# Side-chain changes in an antibody Fv modelled against an HPr domain

The target is an HPr domain-containing protein from Eubacteriales, and the sequence may represent a single domain of it. The site is a largely helical surface bordered by a strand and a loop.

Target sequence: MIVKDIEVQVSDNGAHLIAMLVQLASQFKSKINIKKQDKMVNAKSIMGMMAIGLTPGQNIEVNIEGEDETAAAESIENYLHGSK

Starting Fv: VH: QVQLVQSGAELKKPGSSVKVSCKASGYTSDEVLFNWVKQAPGQGLEWIGRIYPGNDDIHYNQDFKDKATLTVDKSTNTAYMELSSLRSEDTAVYYCARLNDQLKVDWGQGTLVTVSS VL: DIQMTQSPSTLSASVGDRVTITCKASENVLYFLSWYQQKPGKAPKLLIYGATSLETGVPSRFSGSGSGTDFTLTISSLQPDDFATYYCGQILNVPMTFGQGTKVEVK

Here is the predicted structure of the unmutated complex.
């Protein structure tokens, strides 16, 4: 299990950020959860991610568990840090 | 297959309140948004707000934040909308609409709320 | 707020006609667009989700196309059951917004 605290550095608007992050997370077999404050949601769920929302400059905790957890963690961190 | 059944029509006096229910059957996930939509007579569709049952997160249309209150009872799979301080312009059919992760939307049958003096 | 503009507002057509309804979003909504059909006294009915996907039980004469800001609903051969009002709606941003509607009526 990988637990990372990540600052959201991508400058997309919040709704587009969520749509793209859910798409990215869904490419991996690992269980991926986003924790913001005291709320945790499935990073593969559009509805759950829209409910908590993401804004550039926020710090979030990403919990990743599965056979591809290392690749998933790297991809998510790279995306959130604006690697284009 | 999800079905949304709303409570029956209401006839109300100005200044009163009403609580509309929306019961989901066949519900298999908390990963949904329950939306509420107003349709005044002869008019289009106007979004009121939404509630996420997973953690009770709520967003209101600014035009309705002092009018509508959204709640959900997860144990019965029932969403509620309360309209306060009813006025004649609140006369409309009110729909619940359930949006899921596949972007599919299920609609309730609608609840007519009539406000007359 | 994302404004959804439908064209035309009213459309007169005959059975068998090809009907095209357009919907333009004021901002990019990606593929987060739905098409609904509504008949008088009835709830809206989902036709198309995700801009292009046909809902279960909806006849194959209905199709959706487009992404981003420009979307089209097409009825390839209009049937008597298709005289109704049609709405597009974006589900990406709050507040969720709908087009003003397109009434398809008998010529």
């Amino acid at each position: 299990m990988i637990v990372k605290d990540i600052e959201v550095q991508v400058s997309d608007n919040g709704a587009h950020l969520i749509a793209m992050l859910v798409q990215l997370a869904s490419q991996f077999k690992s269980k991926i959860n986003i924790k913001k404050q005291d709320k945790m949601v499935n990073a593969k769920s559009i509805m759950g991610m829209m409910a908590i929302g993401l804004t550039p400059g926020q710090n979030i905790e990403v919990n990743i568990e599965g056979e591809d957890e290392t690749a998933a963690a790297e991809s998510i961190e790279n995306y959130l840090h604006g690697s284009k | 297959q999800v079905q949304l059944v709303q409570s029956g029509a209401e006839l109300k006096k100005p200044g009163s309140s009403v609580k509309v229910s929306c019961k989901a059957s066949g519900y298999t996930s908390d990963e949904v948004l329950f939306n509420w939509v107003k349709q005044a007579p002869g008019q289009g569709l106007e979004w009121i707000g939404r509630i996420y049952p997973g953690n009770d997160d709520i967003h209101y249309n600014q035009d309705f934040k002092d009018k509508a209150t959204l709640t959900v009872d997860k144990s019965t799979n029932t969403a509620y909308m309360e309209l306060s301080s009813l006025r004649s312009e609140d006369t409309a059919v009110y729909y619940c609409a359930r949006l899921n992760d596949q972007l599919k939307v299920d609609w309730g049958q609608g609840t007519l709320v009539t406000v007359s003096s | 707020d994302i404004q959804m503009t439908q064209s035309p507002s009213t459309l007169s057509a005959s059975v068998g006609d090809r009907v095209t309804i357009t919907c333009k979003a004021s901002e990019n909504v990606l593929y987060f667009l739905s098409w609904y059909q509504q008949k008088p006294g009835k709830a809206p009915k989902l036709l198309i989700y995700g801009a292009t996907s046909l809902e279960t039980g909806v006849p194959s004469r209905f199709s959706g196309s487009g992404s981003g800001t420009d979307f089209t609903l097409t009825i390839s051969s209009l049937q008597p059951d298709d005289f109704a009002t049609y709405y597009c709606g974006q589900i990406l941003n709050v507040p969720m917004t709908f087009g003003q509607g397109t009434k398809v009526e008998v010529k």

All structures and effects on binding described here are computed, so they are presumably sensible estimates but are not measurements. Binder residues carry the prefix H: (heavy chain) or L: (light chain), and target residues have none. Numbering is sequential along each chain, without an antibody numbering scheme.

In the starting model, H:Asp101 hydrogen-bonds to Ser45 and the backbone of Ile46 and Met47. H:Glu31 also bonds to Ser45, while H:Leu33 and H:Leu99 rest against Met47. CDR-H2 spans Lys39, Gly48, Met50 and Ala51, and the light chain covers Ala15, His16, Ala19, Ile46 and Met50. Each mutant is made from the best design so far and compared with it.

## 1. Mutant H:E31Q + H:R50F + L:L30V

With H:E31Q + H:R50F + L:L30V the modelled interface deteriorates, and the starting design is retained. H:Gln31 still bonds to Ser45, and L:Val30 still touches His16. In CDR-H2, phenylalanine meets Ala51 but cannot reproduce the hydrogen bond from H:Arg50 to the Met50 backbone. H:His59 gains a bond to the Ala51 backbone, whereas L:Phe32 loses Met50. Reduced contact with Met50 may contribute, but no change is isolated.

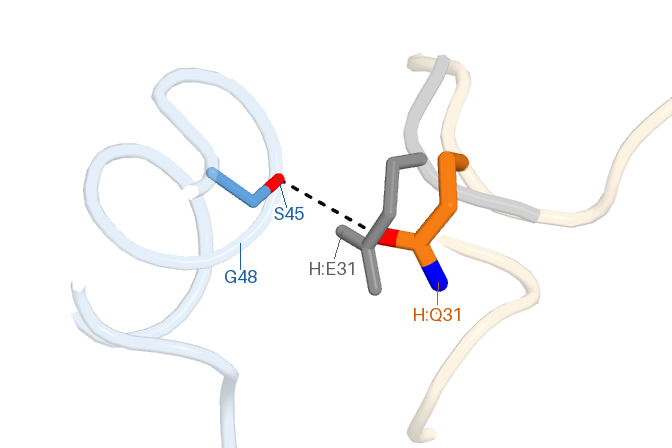
H:E31Q beside Ser45 and Gly48, with the old side chain in gray, the new one in orange and target residues in blue. The close-ups each come from a single predicted structure, whose polar contacts are dashed; only those that persist from model to model count as bonds in the text.

## 2. Mutant H:D57E

The predicted effect of H:D57E is positive, and this mutant becomes the best design so far. The CDR-H2 residue keeps its salt bridge to Lys39 and its contact with Ala51, and now also lies against the lysine. Nearby, H:His59 comes into contact with Ala51. The extra methylene of glutamate probably lets the same charge pair form with closer packing.

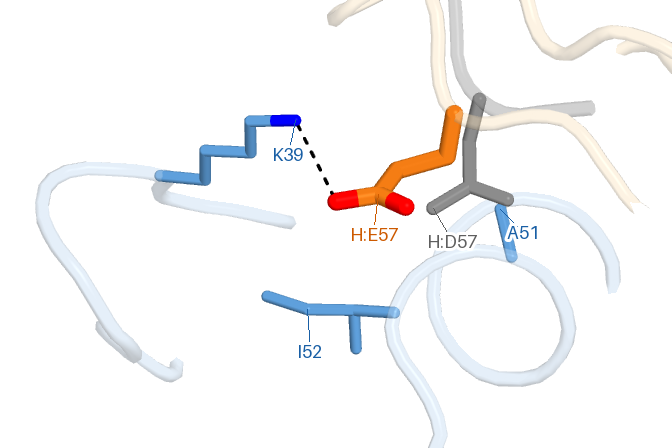
H:D57E with Lys39, Ala51 and Ile52.

## 3. Mutant H:E31N

H:E31N leaves the modelled interface essentially unchanged and is not adopted. The shorter, neutral side chain in CDR-H1 stays against Ser45 but no longer hydrogen-bonds to it. This suggests that neither that bond nor the negative charge contributes much here.

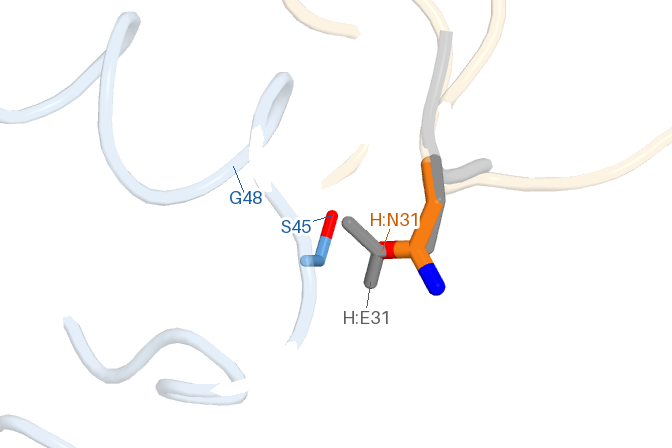
H:E31N beside Ser45 and Gly48.

## 4. Mutant H:E31D + H:L33Q + L:N28D

H:E31D + H:L33Q + L:N28D has a negative predicted effect and is set aside. H:Asp31 and L:Asp28 remain next to Ser45 and His16, respectively, but the hydrogen bonds at both positions disappear. H:Gln33 keeps contact with Met47 and adds a bond to its backbone. That gain may not repay the lost bonds or the cost of placing a polar amide against a nonpolar methionine.

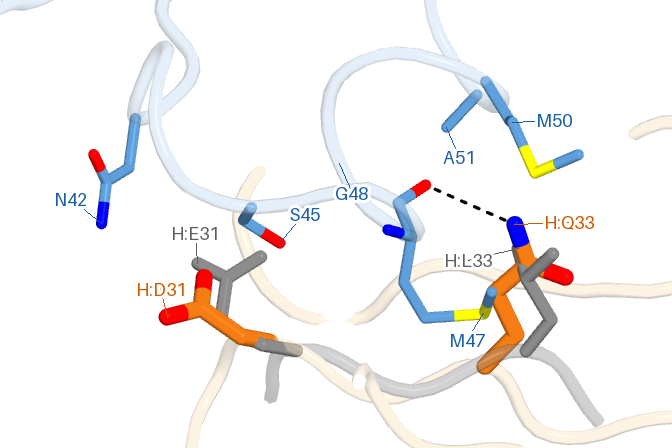
H:E31D + H:L33Q with target residues including Ser45, Met47 and Met50.

## 5. Mutant H:N100L + H:D101I + L:N93E

The modelled interface deteriorates sharply with H:N100L + H:D101I + L:N93E, and none of the changes is kept. The Fv can no longer be placed reliably, so its new contacts are unknown. Beforehand, H:Asn100 only grazes Met47, as L:Asn93 does Asn13 and Ala15, whereas H:Asp101 bonds CDR-H3 to Ser45 and the adjoining backbone. An isoleucine side chain cannot make those bonds, which makes it the likeliest cause, although it is not tested alone.

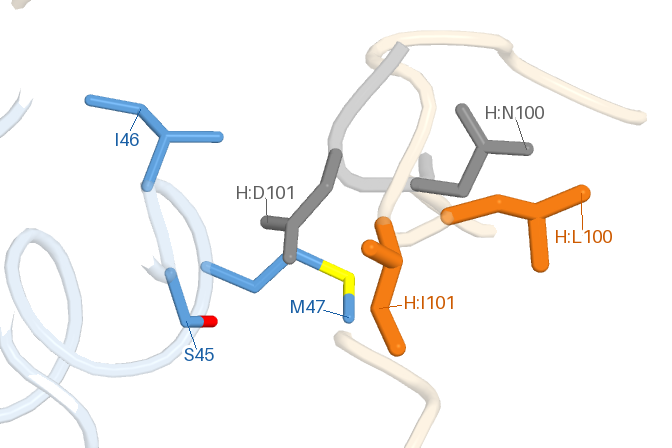
H:N100L + H:D101I with Ser45, Ile46 and Met47.

## 6. Mutant H:Y52F + L:L30G

For H:Y52F + L:L30G the predicted effect is negative, and the best design so far stands. In CDR-H2, H:Phe52 preserves the ring contacts with Gly48 and Ala51 and adds Met47. In CDR-L1, glycine has no side chain to lay against His16. Elsewhere, H:Leu33 reaches Met50 and the H:Asn55 backbone bonds to Lys39, while H:Glu31 loses its bond to Ser45. Uncovering His16 is a plausible cost, though the missing tyrosine hydroxyl may also matter.

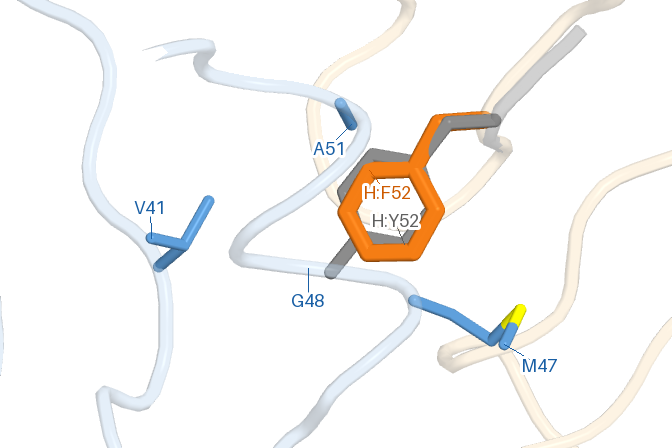
H:Y52F among Val41, Met47, Gly48 and Ala51.

## 7. Mutant H:D101S + L:F32L

H:D101S + L:F32L has a strongly negative predicted effect and is discarded. No dependable arrangement of the complex emerges. Serine lacks the charge and reach with which H:Asp101 engages Ser45, Ile46 and Met47. Leucine offers less surface than the L:Phe32 ring, which lies across Ala19, Ile46 and Met50. Either loss could contribute.

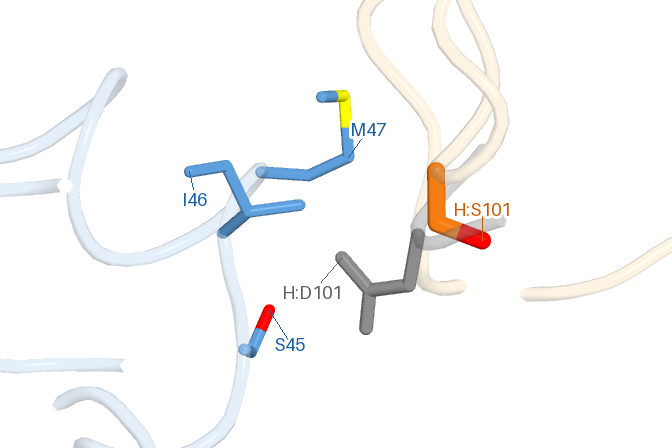
H:D101S beside Ser45, Ile46 and Met47.

## 8. Mutant L:F32Y

With L:F32Y alone, the modelled interface deteriorates markedly, and the mutant is rejected. The CDR-L1 ring retains Ala19 but loses Ile46 and Met50. H:Asp101 also parts from Ser45, and H:Glu31 no longer rests against that serine. New contacts from H:Leu33 to Met50 and from the H:Asn55 backbone to Lys39 do not compensate. In this background, accommodating the added hydroxyl appears to shift the Fv on the target.

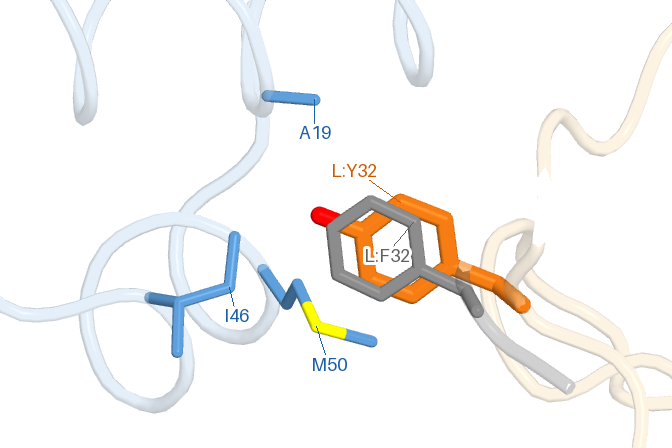
L:F32Y with Ala19, Ile46 and Met50.

## 9. Mutant H:D101T

The predicted effect of H:D101T is strongly negative, so aspartate stays. Threonine only brushes Ile46 and Met47, and the hydrogen bonds to their backbone and to Ser45 vanish. The disturbance spreads: H:Glu57 loses its salt bridge and L:Asn28 its bond to His16, despite new heavy-chain contacts with Lys39, Met50 and Ile52.

This single change isolates the importance of H:Asp101. A carboxylate is well suited to the exposed backbone NH groups at the start of a helix, and a short, neutral, branched residue probably cannot cap them in the same way.

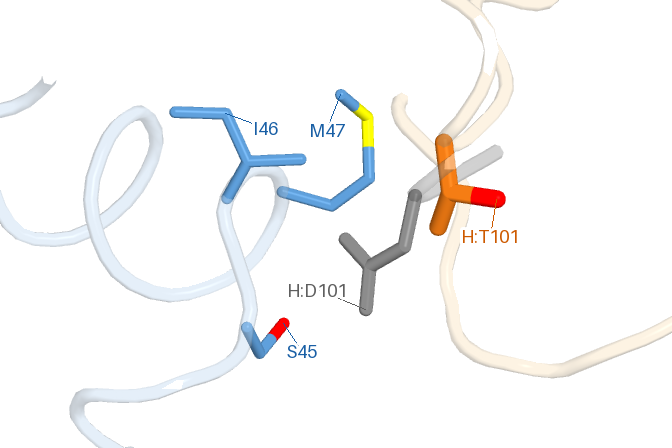
H:D101T beside Ser45, Ile46 and Met47.

## 10. Mutant H:N55L + L:F32Y + L:N93R

The modelled interface improves with H:N55L + L:F32Y + L:N93R, and all three changes are carried forward. Where H:Asn55 touches only Lys39, leucine also reaches the nonpolar Val41 and Ile52. In CDR-L3, L:Arg93 turns a marginal contact with Ala15 into a steady one. H:Glu31 loses its bond to Ser45.

Unlike in mutant 8, L:Tyr32 holds Ala19, Ile46 and Met50 together, so its fit apparently depends on the accompanying changes. The wider hydrophobic contact of H:Leu55 is a plausible source of the gain, but the contributions cannot be separated.

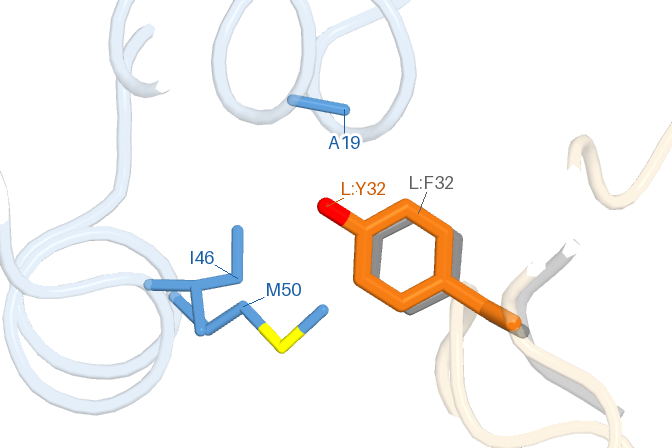
L:F32Y alongside Ala19, Ile46 and Met50.

## 11. Mutant H:E31S + H:L33F

H:E31S + H:L33F has a positive predicted effect and gives the new best design so far. H:Glu31 by now only skims Asn42, Ser45 and Met47, and the small serine restores a hydrogen bond to Ser45. The broad H:Phe33 ring extends from Met47 to Met50 and Ala51, and H:Leu55 also gains Ala51. H:Arg50 gives up its bond to the Met50 backbone. Fuller coverage of the nonpolar helix face probably outweighs that loss, although the credit belongs to the CDR-H1 pair jointly.

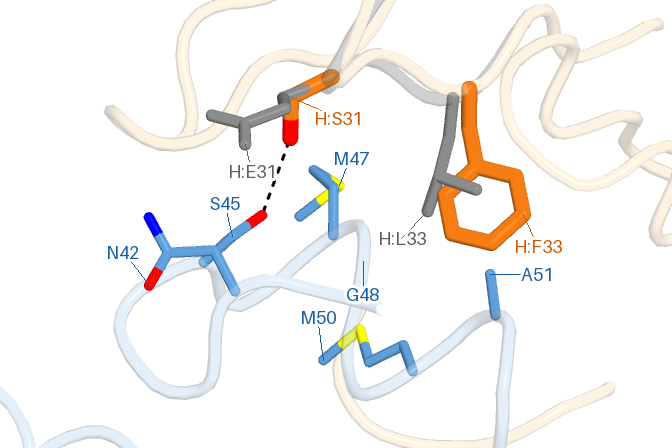
H:E31S + H:L33F with target residues including Ser45, Met47, Met50 and Ala51.

## 12. Mutant H:L55W

H:L55W is about neutral in the prediction, and leucine is retained. Tryptophan meets the same residues, Lys39, Val41, Ala51 and Ile52, while H:Tyr52 loses a contact it has acquired with Met47 and H:His59 loses Ala51. The position seems to have room for a large hydrophobic group, but the added bulk reaches no new partner.

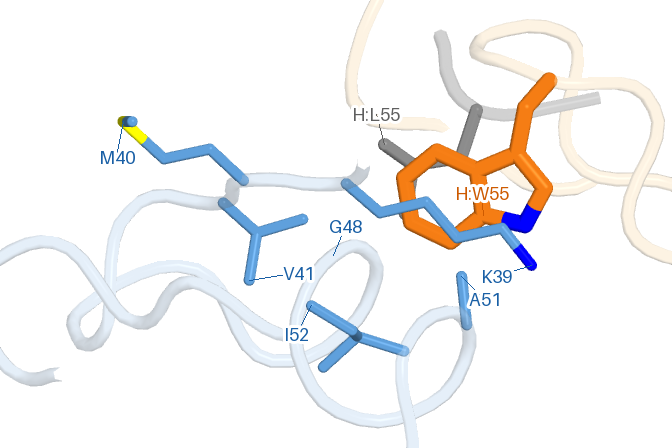
H:L55W near Lys39, Val41, Ala51 and Ile52.

## 13. Mutant H:Y52L + H:H59N

Under H:Y52L + H:H59N the modelled interface deteriorates severely, and both changes are dropped. H:Leu52 touches Met47 and Ala51 but not Gly48, and H:Asn59 leaves Ala51 without finding a lasting partner. H:Leu55 also separates from Lys39, Ala51 and Ile52. A flat ring can lie close to a helix where glycine leaves the backbone exposed, so its removal may unseat CDR-H2, possibly together with the loss of the histidine.

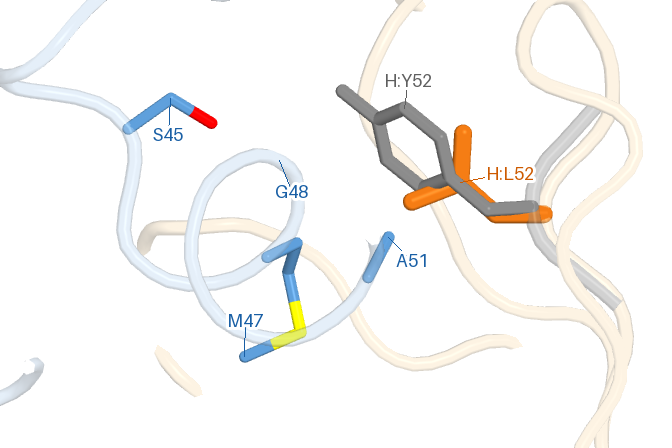
H:Y52L with Ser45, Met47, Gly48 and Ala51.

## 14. Mutant H:L55R

The predicted effect of H:L55R is negative, and the change is not kept. Arginine forms a hydrogen bond to the Met40 backbone but abandons the leucine contacts with Lys39, Val41, Ala51 and Ile52. It also brings a positive charge near Lys39. Together with the asparagine and tryptophan variants, this suggests that nonpolar coverage matters more here than a polar bond.

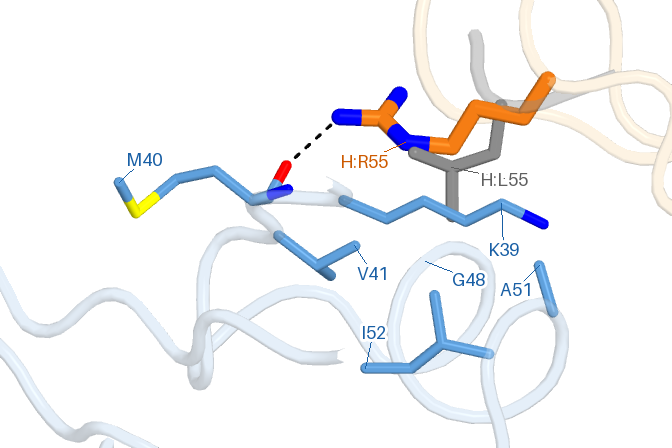
H:L55R near Lys39, Met40, Val41 and Ile52.

## 15. Mutant L:L30V + L:Y32W

L:L30V + L:Y32W causes a large deterioration of the modelled interface and is set aside. Tryptophan still covers Ala19, Ile46 and Met50, but the shorter valine scarcely reaches His16. L:Asn28 loses His16 altogether, and L:Arg93 loses Ala15. The larger ring may lever the light chain away from this helix, or valine may support it too poorly.

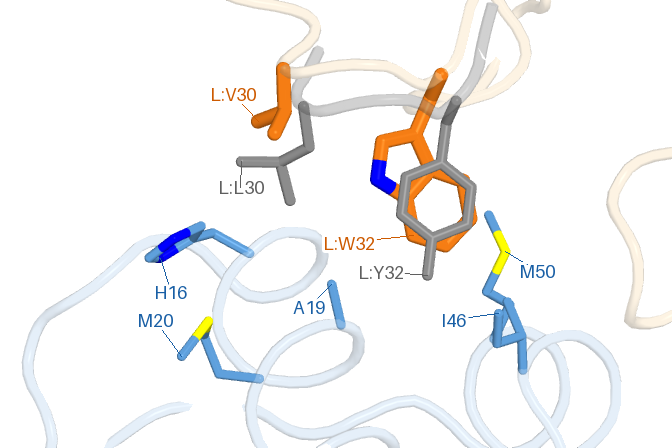
L:L30V + L:Y32W with His16, Ala19, Met20, Ile46 and Met50.

## 16. Mutant H:Y52W + H:D101N + L:L30N

The predicted effect of H:Y52W + H:D101N + L:L30N is strongly negative, and the best design so far is unchanged. The placement of the Fv is too uncertain for contacts to be read. Asparagine preserves the shape of H:Asp101 but removes the charge facing the Ile46 and Met47 backbone. A bulkier ring over Gly48 and a polar replacement for the leucine on His16 could add to the disruption.

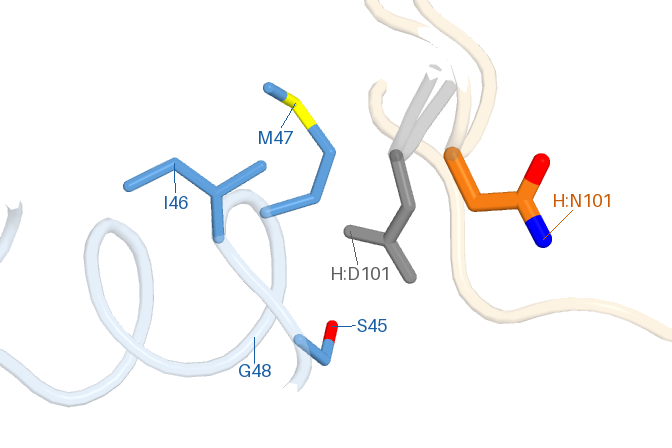
H:D101N, laid onto the earlier design's pose, with Ser45, Ile46, Met47 and Gly48.

## 17. Mutant H:F33M + H:D101L

With H:F33M + H:D101L the modelled interface deteriorates greatly, and neither change is adopted. The prediction again settles on no trustworthy complex. Methionine replaces the ring over Met47, Met50 and Ala51 with a flexible chain, while leucine cannot accept the hydrogen bonds that H:Asp101 receives. In light of mutant 9, losing the aspartate may be enough to explain the result.

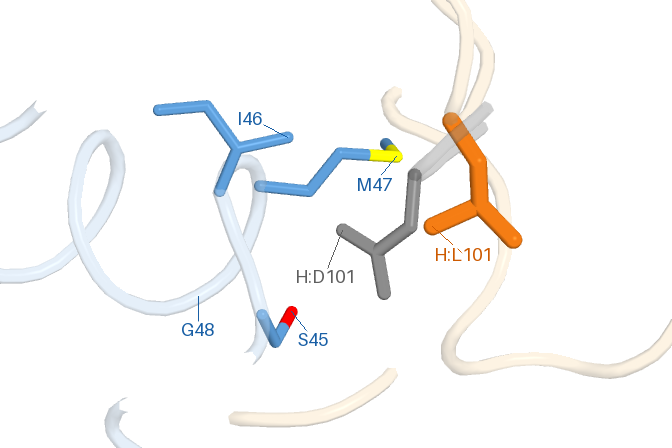
H:D101L beside Ser45, Ile46, Met47 and Gly48.

## The final design and the preferences of the target

The best design overall is mutant 11, which differs from the start by H:E31S + H:L33F + H:N55L + H:D57E + L:F32Y + L:N93R. Its modelled interface is far better than the starting one and is predicted with confidence.

Final Fv: VH: QVQLVQSGAELKKPGSSVKVSCKASGYTSDSVFFNWVKQAPGQGLEWIGRIYPGLDEIHYNQDFKDKATLTVDKSTNTAYMELSSLRSEDTAVYYCARLNDQLKVDWGQGTLVTVSS VL: DIQMTQSPSTLSASVGDRVTITCKASENVLYYLSWYQQKPGKAPKLLIYGATSLETGVPSRFSGSGSGTDFTLTISSLQPDDFATYYCGQILRVPMTFGQGTKVEVK

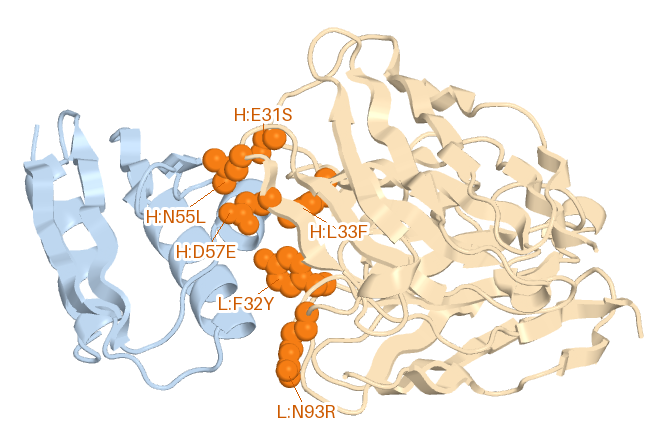
The whole final complex, with the target in pale blue, the binder in pale orange and the side chains that differ from the start as orange spheres.

Above all, the predictions favor keeping H:Asp101 against Ser45 and the backbone of Ile46 and Met47. Every mutant that replaces it fares far worse, although only threonine is tested alone.

Around this polar anchor, they favor aromatic and aliphatic cover for the helix from Ile46 to Ile52, supplied by H:Phe33, H:Tyr52, H:His59, H:Leu99 and L:Tyr32. Toward the strand, they favor a hydrophobic residue such as H:Leu55 beside Val41, with tryptophan offering no advantage, and the longer acid H:Glu57 opposite Lys39. On the other helix, L:Asn28 and L:Leu30 hold His16, while L:Leu92 and L:Arg93 cover Ala15. H:Ser31 suits Ser45, though that position appears fairly tolerant.

The predictions argue against arginine in place of H:Leu55. Less directly, because the evidence comes from combined changes, they disfavor shortening L:Leu30, removing the H:Tyr52 ring, or placing glutamine at H:33 or tryptophan at L:32. Even tyrosine at L:32 is accommodated only alongside other changes, so the ring at that position is best judged together with the rest of the interface.